# Fitting a helical minibinder to a response regulator receiver protein

A surface that mixes charged and oily groups poses a chemical problem: a binder must cover the nonpolar parts while giving partners to the polar groups it takes away from water. The site on this response regulator receiver protein from Chitinophagaceae is such a surface, with an acidic patch beside loops bearing aromatic side chains.

The target sequence is: MSILRILLAEDDDDDREMFCTFLAGRNDVELFACVENGLEAIDALAAIISSDKLPDMILLDQNMPKQNGLQTLKILKENPVYAAIPVFIYSTYADGALRERSLQAGAISVFSKPFTMQGYNEMLESMLSAMHRSSFDKNIL

The starting binder, a minibinder with three helices, is: MSEEEFEKFEERMAREVKEVFEEYKKKEEEGSSEEYLEELKEQIEELRKIWKKLFKAFRKGKKSVYRLARKFRRLLERIKEMLKSH

All structures here, and every judgement of whether binding rises or falls, come from computation, with no measurement to confirm them. Each mutant is made from the running best and compared with it. Substitutions always refer to the binder.

## Helix 2 and the target's loops

With W51->K, the modelled interface deteriorates sharply. Binder W51 rests against target F115 and T116 and hydrogen bonds to the backbone of F115. The lysine mutant cannot be placed on the target reliably, so its contacts are unknown. A flexible, charged chain is probably a poor replacement for a broad ring that both packs and donates a hydrogen bond.

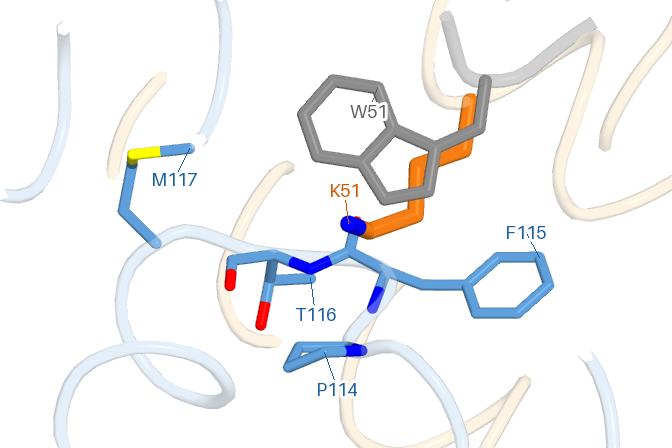
W51->K laid onto the earlier design's pose near target F115 and T116, with the old side chain gray, the new one orange and target residues blue. Only one of the repeated predictions is pictured each time, with dashes for its possible hydrogen bonds; some don't hold up in repeat predictions, and the text doesn't count them.

R48->Y makes the modelled interface deteriorate. Binder R48 forms a salt bridge with target D15, lies against T92, K113 and F115, and hydrogen bonds to Y120 and the backbone of K113 and P114. Tyrosine keeps the packing and hydrogen bonds to D15, but gives up the charge pairing and the other hydrogen bonds. A neutral hydroxyl apparently cannot stand in for arginine's charged guanidinium group.

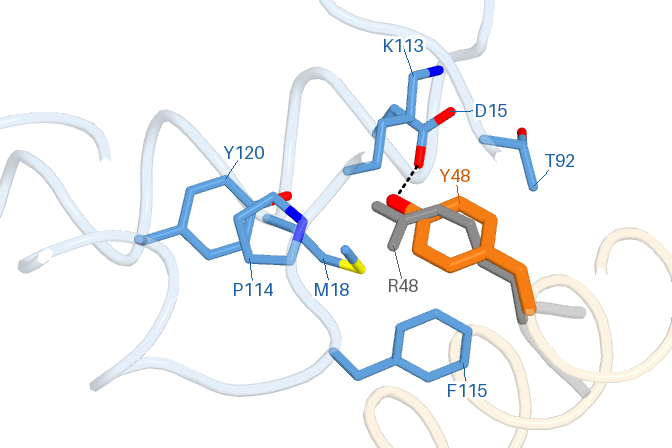
R48->Y with target D15, T92, K113, P114, F115 and Y120.

Under R48->W, the modelled interface deteriorates severely, and no dependable pose emerges. Tryptophan is bulky and uncharged, so it probably fits poorly among the polar groups that arginine engages.

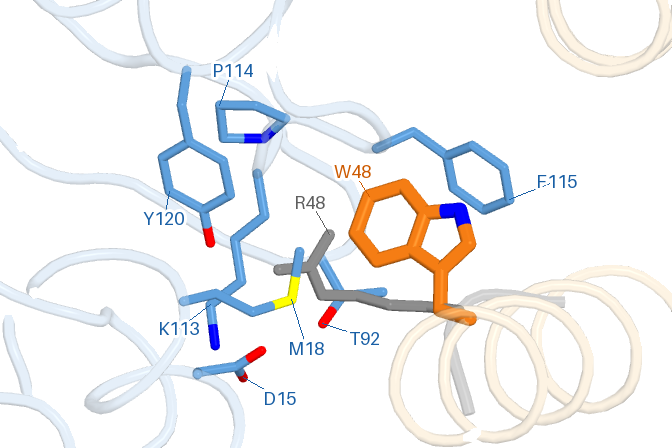
R48->W with target D15, K113, P114, F115 and Y120.

The modelled interface also deteriorates with I44->G. Binder I44 only grazes target T92 and F115, and glycine only grazes Y93. Binder E45 gains contact with target Y93, but binder F21, Y24 and R48 lose their packing against target S112, Y93 and T92, respectively. Isoleucine may support its neighbours, and glycine also tends to loosen a helix.

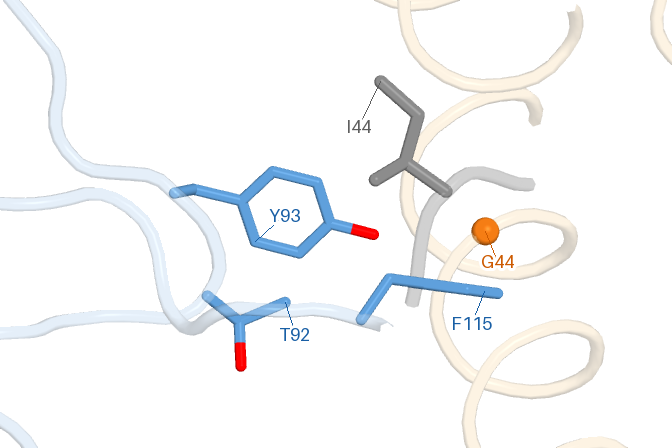
I44->G with target T92, Y93 and F115.

F55->S leaves the modelled interface essentially unchanged, and the running best stays. Binder F55 covers target M18, T21 and M117, whereas serine makes no lasting contact. The contacts do not explain this tolerance, a reminder that touching the target need not mean contributing much.

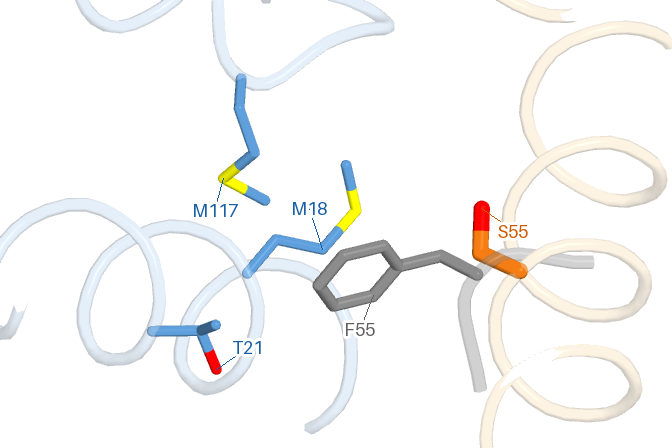
F55->S with target M18, T21 and M117.

For W51->I, the modelled interface deteriorates. Isoleucine still meets target F115 but loses the backbone hydrogen bond and the contact with T116. Binder F55 picks up T116, while helix 1 loses some packing. Since lysine fares worse still, a nonpolar side chain seems to do part of tryptophan's job, with the ring and its donor supplying the rest.

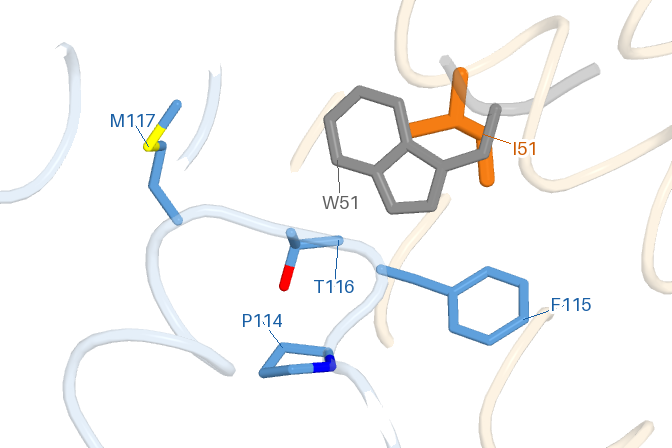
W51->I with target P114, F115, T116 and M117.

## The acidic patch

K52->F causes the modelled interface to deteriorate. Binder K52 forms salt bridges with target D12 and D15, whereas phenylalanine simply lies against target D14, E17 and M18. The salt bridge from binder R59 to target E17 disappears too. The likely cost is covering carboxylates with a ring that cannot balance their charge.

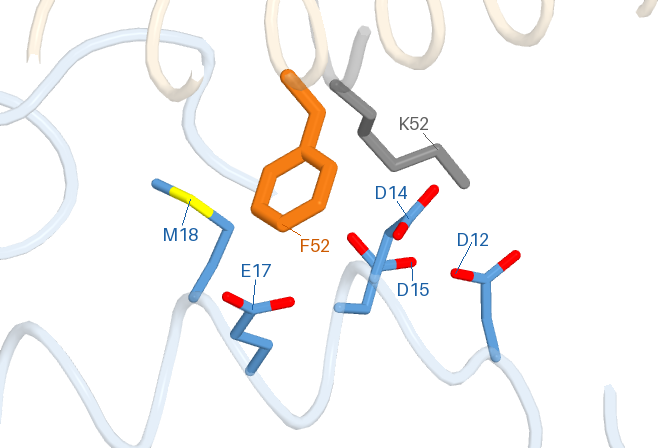
K52->F with target D12, D14, D15, E17 and M18.

## Helix 1 and the neighbourhood of target F115

With V17->A, the modelled interface deteriorates. Both side chains touch target F115, but in the mutant binder F21 loses target S112 and binder R48 loses target T92. The smaller alanine may leave the space around the ring underfilled.

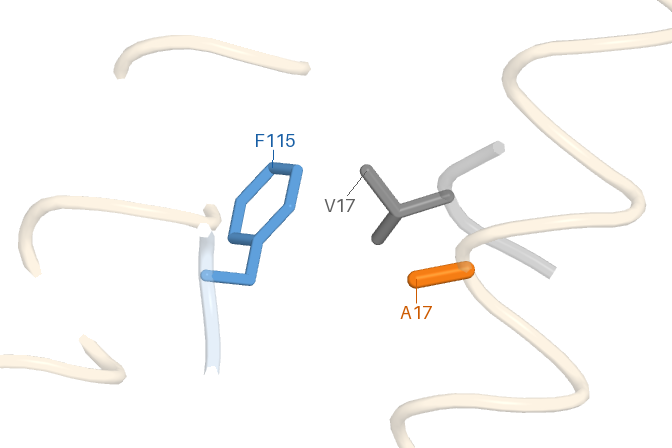
V17->A beside target F115.

With M13->L, the modelled interface improves, and this mutant becomes the running best. Binder M13 has no persistent contact with the target, and leucine just brushes F115. So light a contact hardly explains the gain, though the less flexible leucine may help organize this face of the helix.

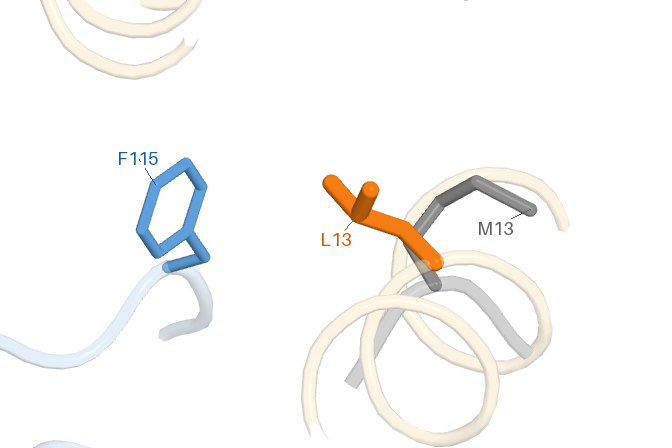
M13->L beside target F115.

The modelled interface deteriorates under F21->L. In the running best, binder F21 lies against target Y93 and S112, while leucine holds no stable contact. Binder K41 and W51 gain some packing, but binder E45 and R48 lose target T92, and binder E28 loses a hydrogen bond to the backbone of target G96. Leucine may lack the reach this position needs.

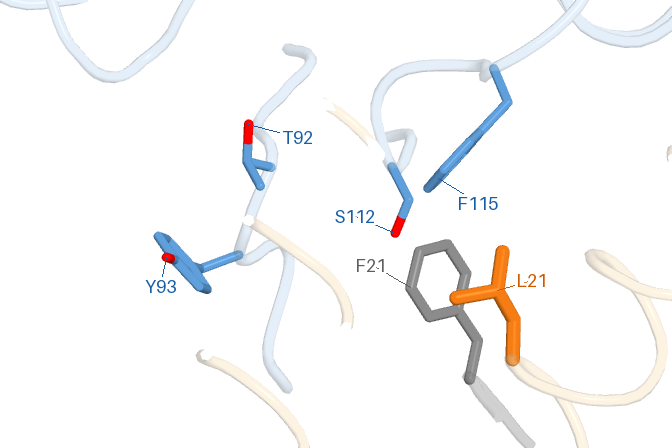
F21->L with target T92, Y93, S112 and F115.

## Around target D15, T92 and Y93

R48->K makes the modelled interface deteriorate sharply, leaving no trustworthy pose. Lysine preserves the positive charge that pairs with target D15, so charge alone is evidently insufficient. Arginine's flat, branched tip can donate hydrogen bonds over a wider span, which probably lets it also engage target Y120 and the P114 backbone.

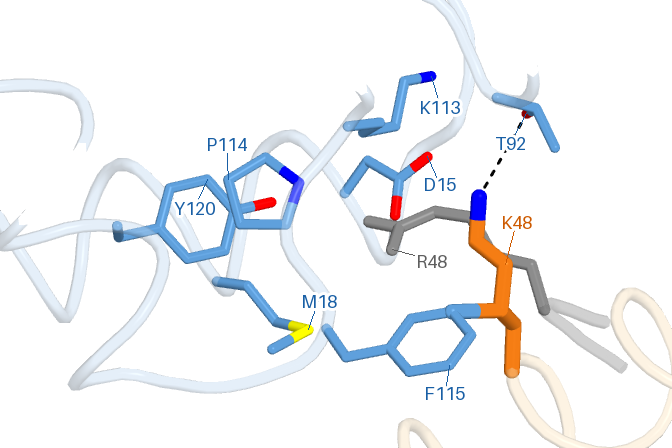
R48->K with target D15, P114, F115 and Y120.

For E45->P, the modelled interface deteriorates. Binder E45 packs against target T92, which proline scarcely reaches. Binder I44 gains target Y93, but the hydrogen bond from binder E28 to target G96 is lost. Proline has no backbone NH and may distort helix 2, so this says little about a need for glutamate.

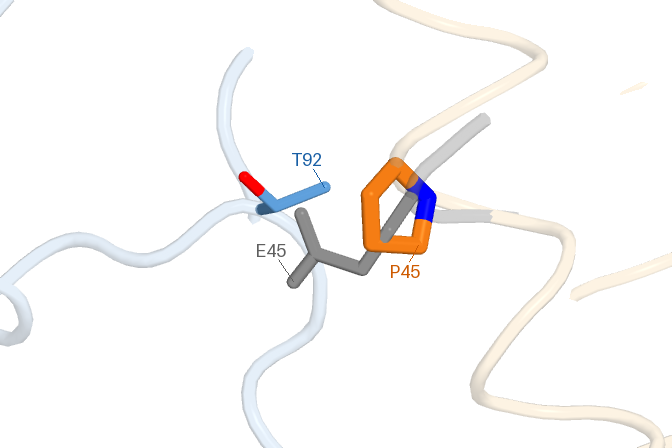
E45->P beside target T92.

Y24->Q improves the modelled interface and is carried forward. Glutamine, like tyrosine, lies against target Y93, but its neighbours rearrange. Binder K41 and I44 now meet Y93, binder F21 moves from Y93 to target F115, and K41 gives up a salt bridge with target D95. The slimmer side chain may let helix 2 settle against Y93.

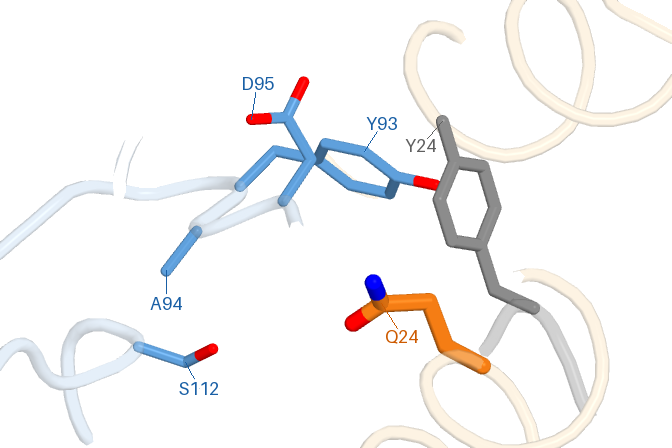
Y24->Q with target Y93, A94, D95 and S112.

## The target's loop from K113 to T116

The modelled interface improves with A14->G/V17->M, which becomes the running best. Binder A14 touches target T116 and Q118, whereas glycine barely reaches T116. Methionine keeps valine's contact with target F115. Binder Q24 gains a hydrogen bond to the backbone of target A94, while binder E45 and W51 lose target T92 and T116, respectively. Better filling around F115 would fit the earlier alanine result, but neither substitution is tested alone, so the credit belongs to the pair.

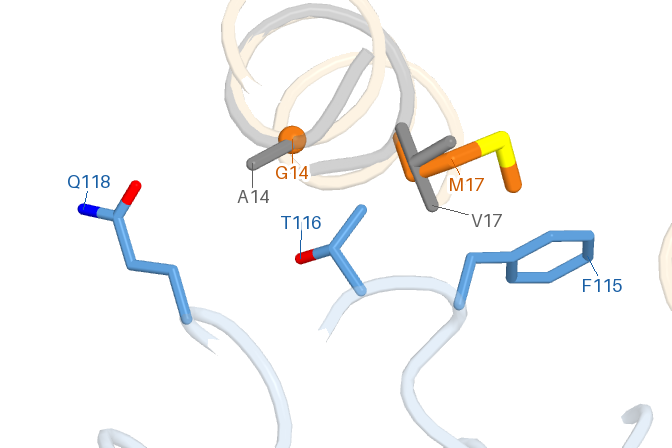
A14->G/V17->M with target F115, T116 and Q118.

Under E10->H, the modelled interface deteriorates. Binder E10 rests on target T116 and hydrogen bonds to the backbone of M117, while histidine only skims target M18. The pose shifts, binder E11 takes over those contacts, and binder L13, F21 and Q24 lose packing. This suggests that the target backbone favors a carboxylate partner, and that supplying it from the next position pulls helix 1 out of register.

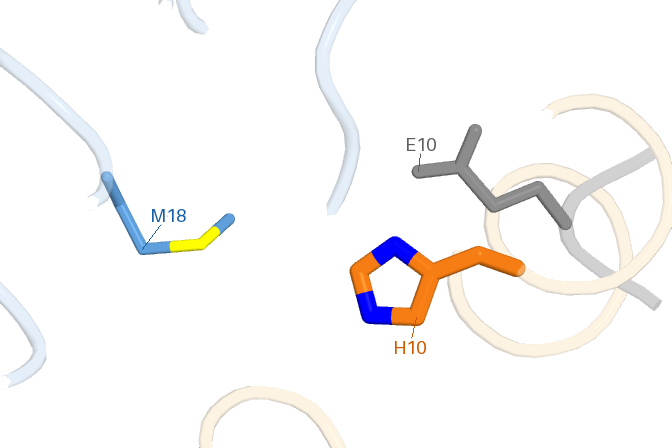
E10->H near target M18, with the old binder laid onto the new pose.

With R48->A, the modelled interface deteriorates greatly. Alanine retains only the contact with target F115, losing the salt bridge to D15 and the hydrogen bonds to Y120 and the loop backbone. Removing the charge near target K113, itself positive, does not compensate. Together with the other substitutions here, this points to a need for arginine's combination of length, charge and donors.

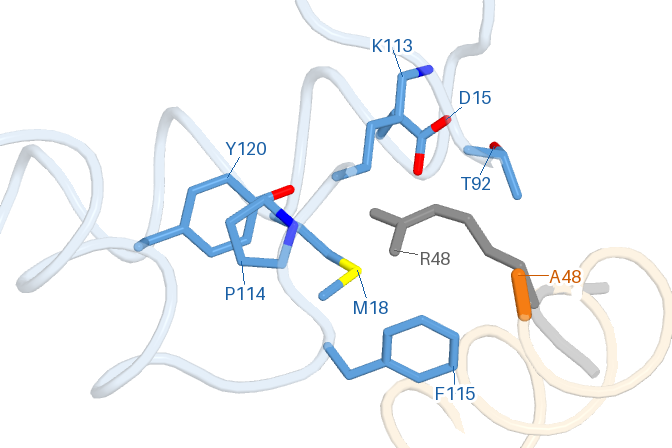
R48->A with target D15, K113, P114, F115 and Y120.

## Helix 1 from target M117 to S112

E10->F/F21->N makes the modelled interface deteriorate steeply. The new phenylalanine lies on target M18 and M117 without glutamate's backbone hydrogen bond, and asparagine keeps target F115 but loses S112. The pose shifts again: binder E11 bonds to the backbone of target M117 and Q118, and binder Q24 loses target Y93 and A94. The shift resembles that with E10->H, but the damage cannot be divided between the substitutions.

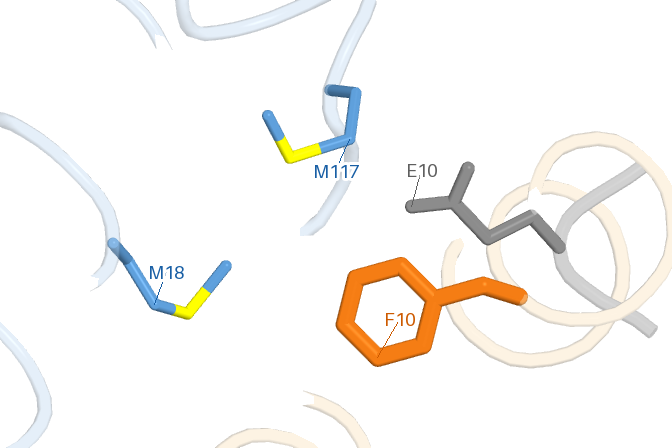
E10->F near target M18 and M117, with the old binder laid onto the new pose.

The modelled interface holds roughly steady with F21->R, which is not carried forward. Arginine keeps phenylalanine's contact with target S112 and trades packing on F115 for a hydrogen bond to the T92 backbone. Binder R48 loses its bond to the backbone of target K113, while close approaches between like charges are relieved. Gains and losses may cancel, and reach appears to matter more here than an aromatic ring.

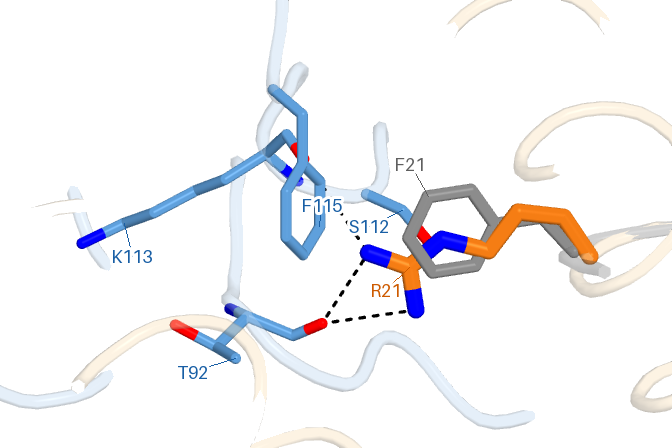
F21->R with target T92, S112, K113 and F115.

F21->W/K41->E brings no clear change in the modelled interface, so the running best stays. Tryptophan keeps target S112 but leaves F115. Glutamate touches target Y93 as lysine does, though it puts negative charge near D95, and binder E45 regains target T92. The pair is tolerated, but opposing effects could be hidden within it.

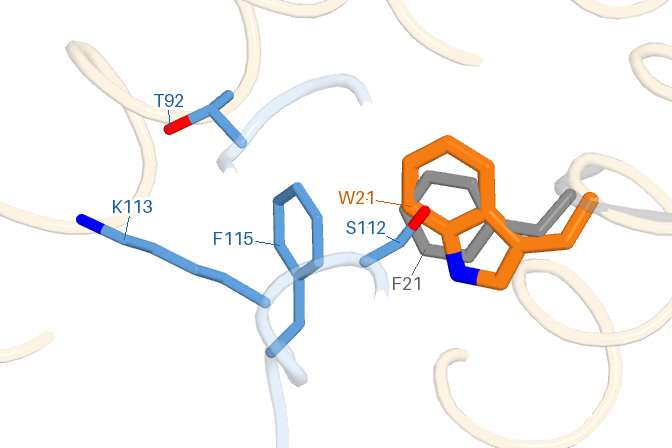
F21->W with target T92, S112, K113 and F115.

## What the target wants from a binder

The best design overall carries M13->L/A14->G/V17->M/Y24->Q. Its modelled interface is greatly improved over the start and is predicted with confidence.

Its sequence is: MSEEEFEKFEERLGREMKEVFEEQKKKEEEGSSEEYLEELKEQIEELRKIWKKLFKAFRKGKKSVYRLARKFRRLLERIKEMLKSH

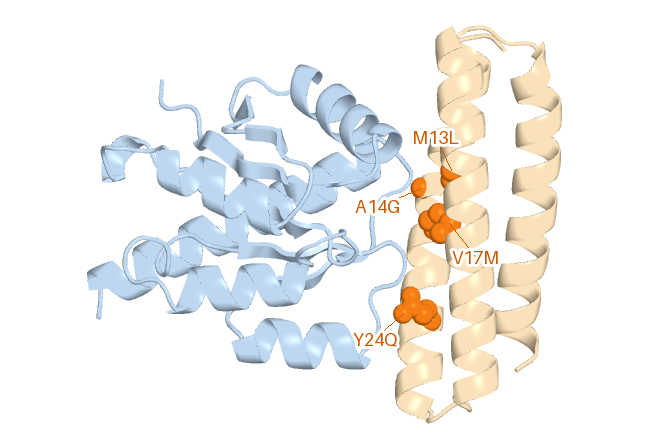
The whole final complex, with the target pale blue, the binder pale orange and side chains that differ from the start as orange spheres.

The predictions favor a binder built around R48, which links target D15, Y120 and the loop backbone, and W51, which packs on target F115 and bonds to its backbone. Binder position 52 prefers lysine's positive charge facing target D12 and D15. Binder K56 and R59 also pair with the acidic patch, though neither is tested.

On helix 1, the predictions favor glutamate at position 10 for the backbone of target M117, leucine at 13, and a nonpolar side chain larger than alanine at 17, with methionine supported only alongside G14. Position 21 appears to need enough length to reach target S112, and position 24 prefers glutamine to tyrosine beside target Y93. Binder position 55 tolerates losing its ring.

The predictions argue against replacing binder R48, even with lysine, and against removing the ring at 51, putting an aromatic ring in place of K52, or giving up the carboxylate at 10. They also disfavor glycine at 44 and proline at 45, where helix 2 probably needs to keep its shape.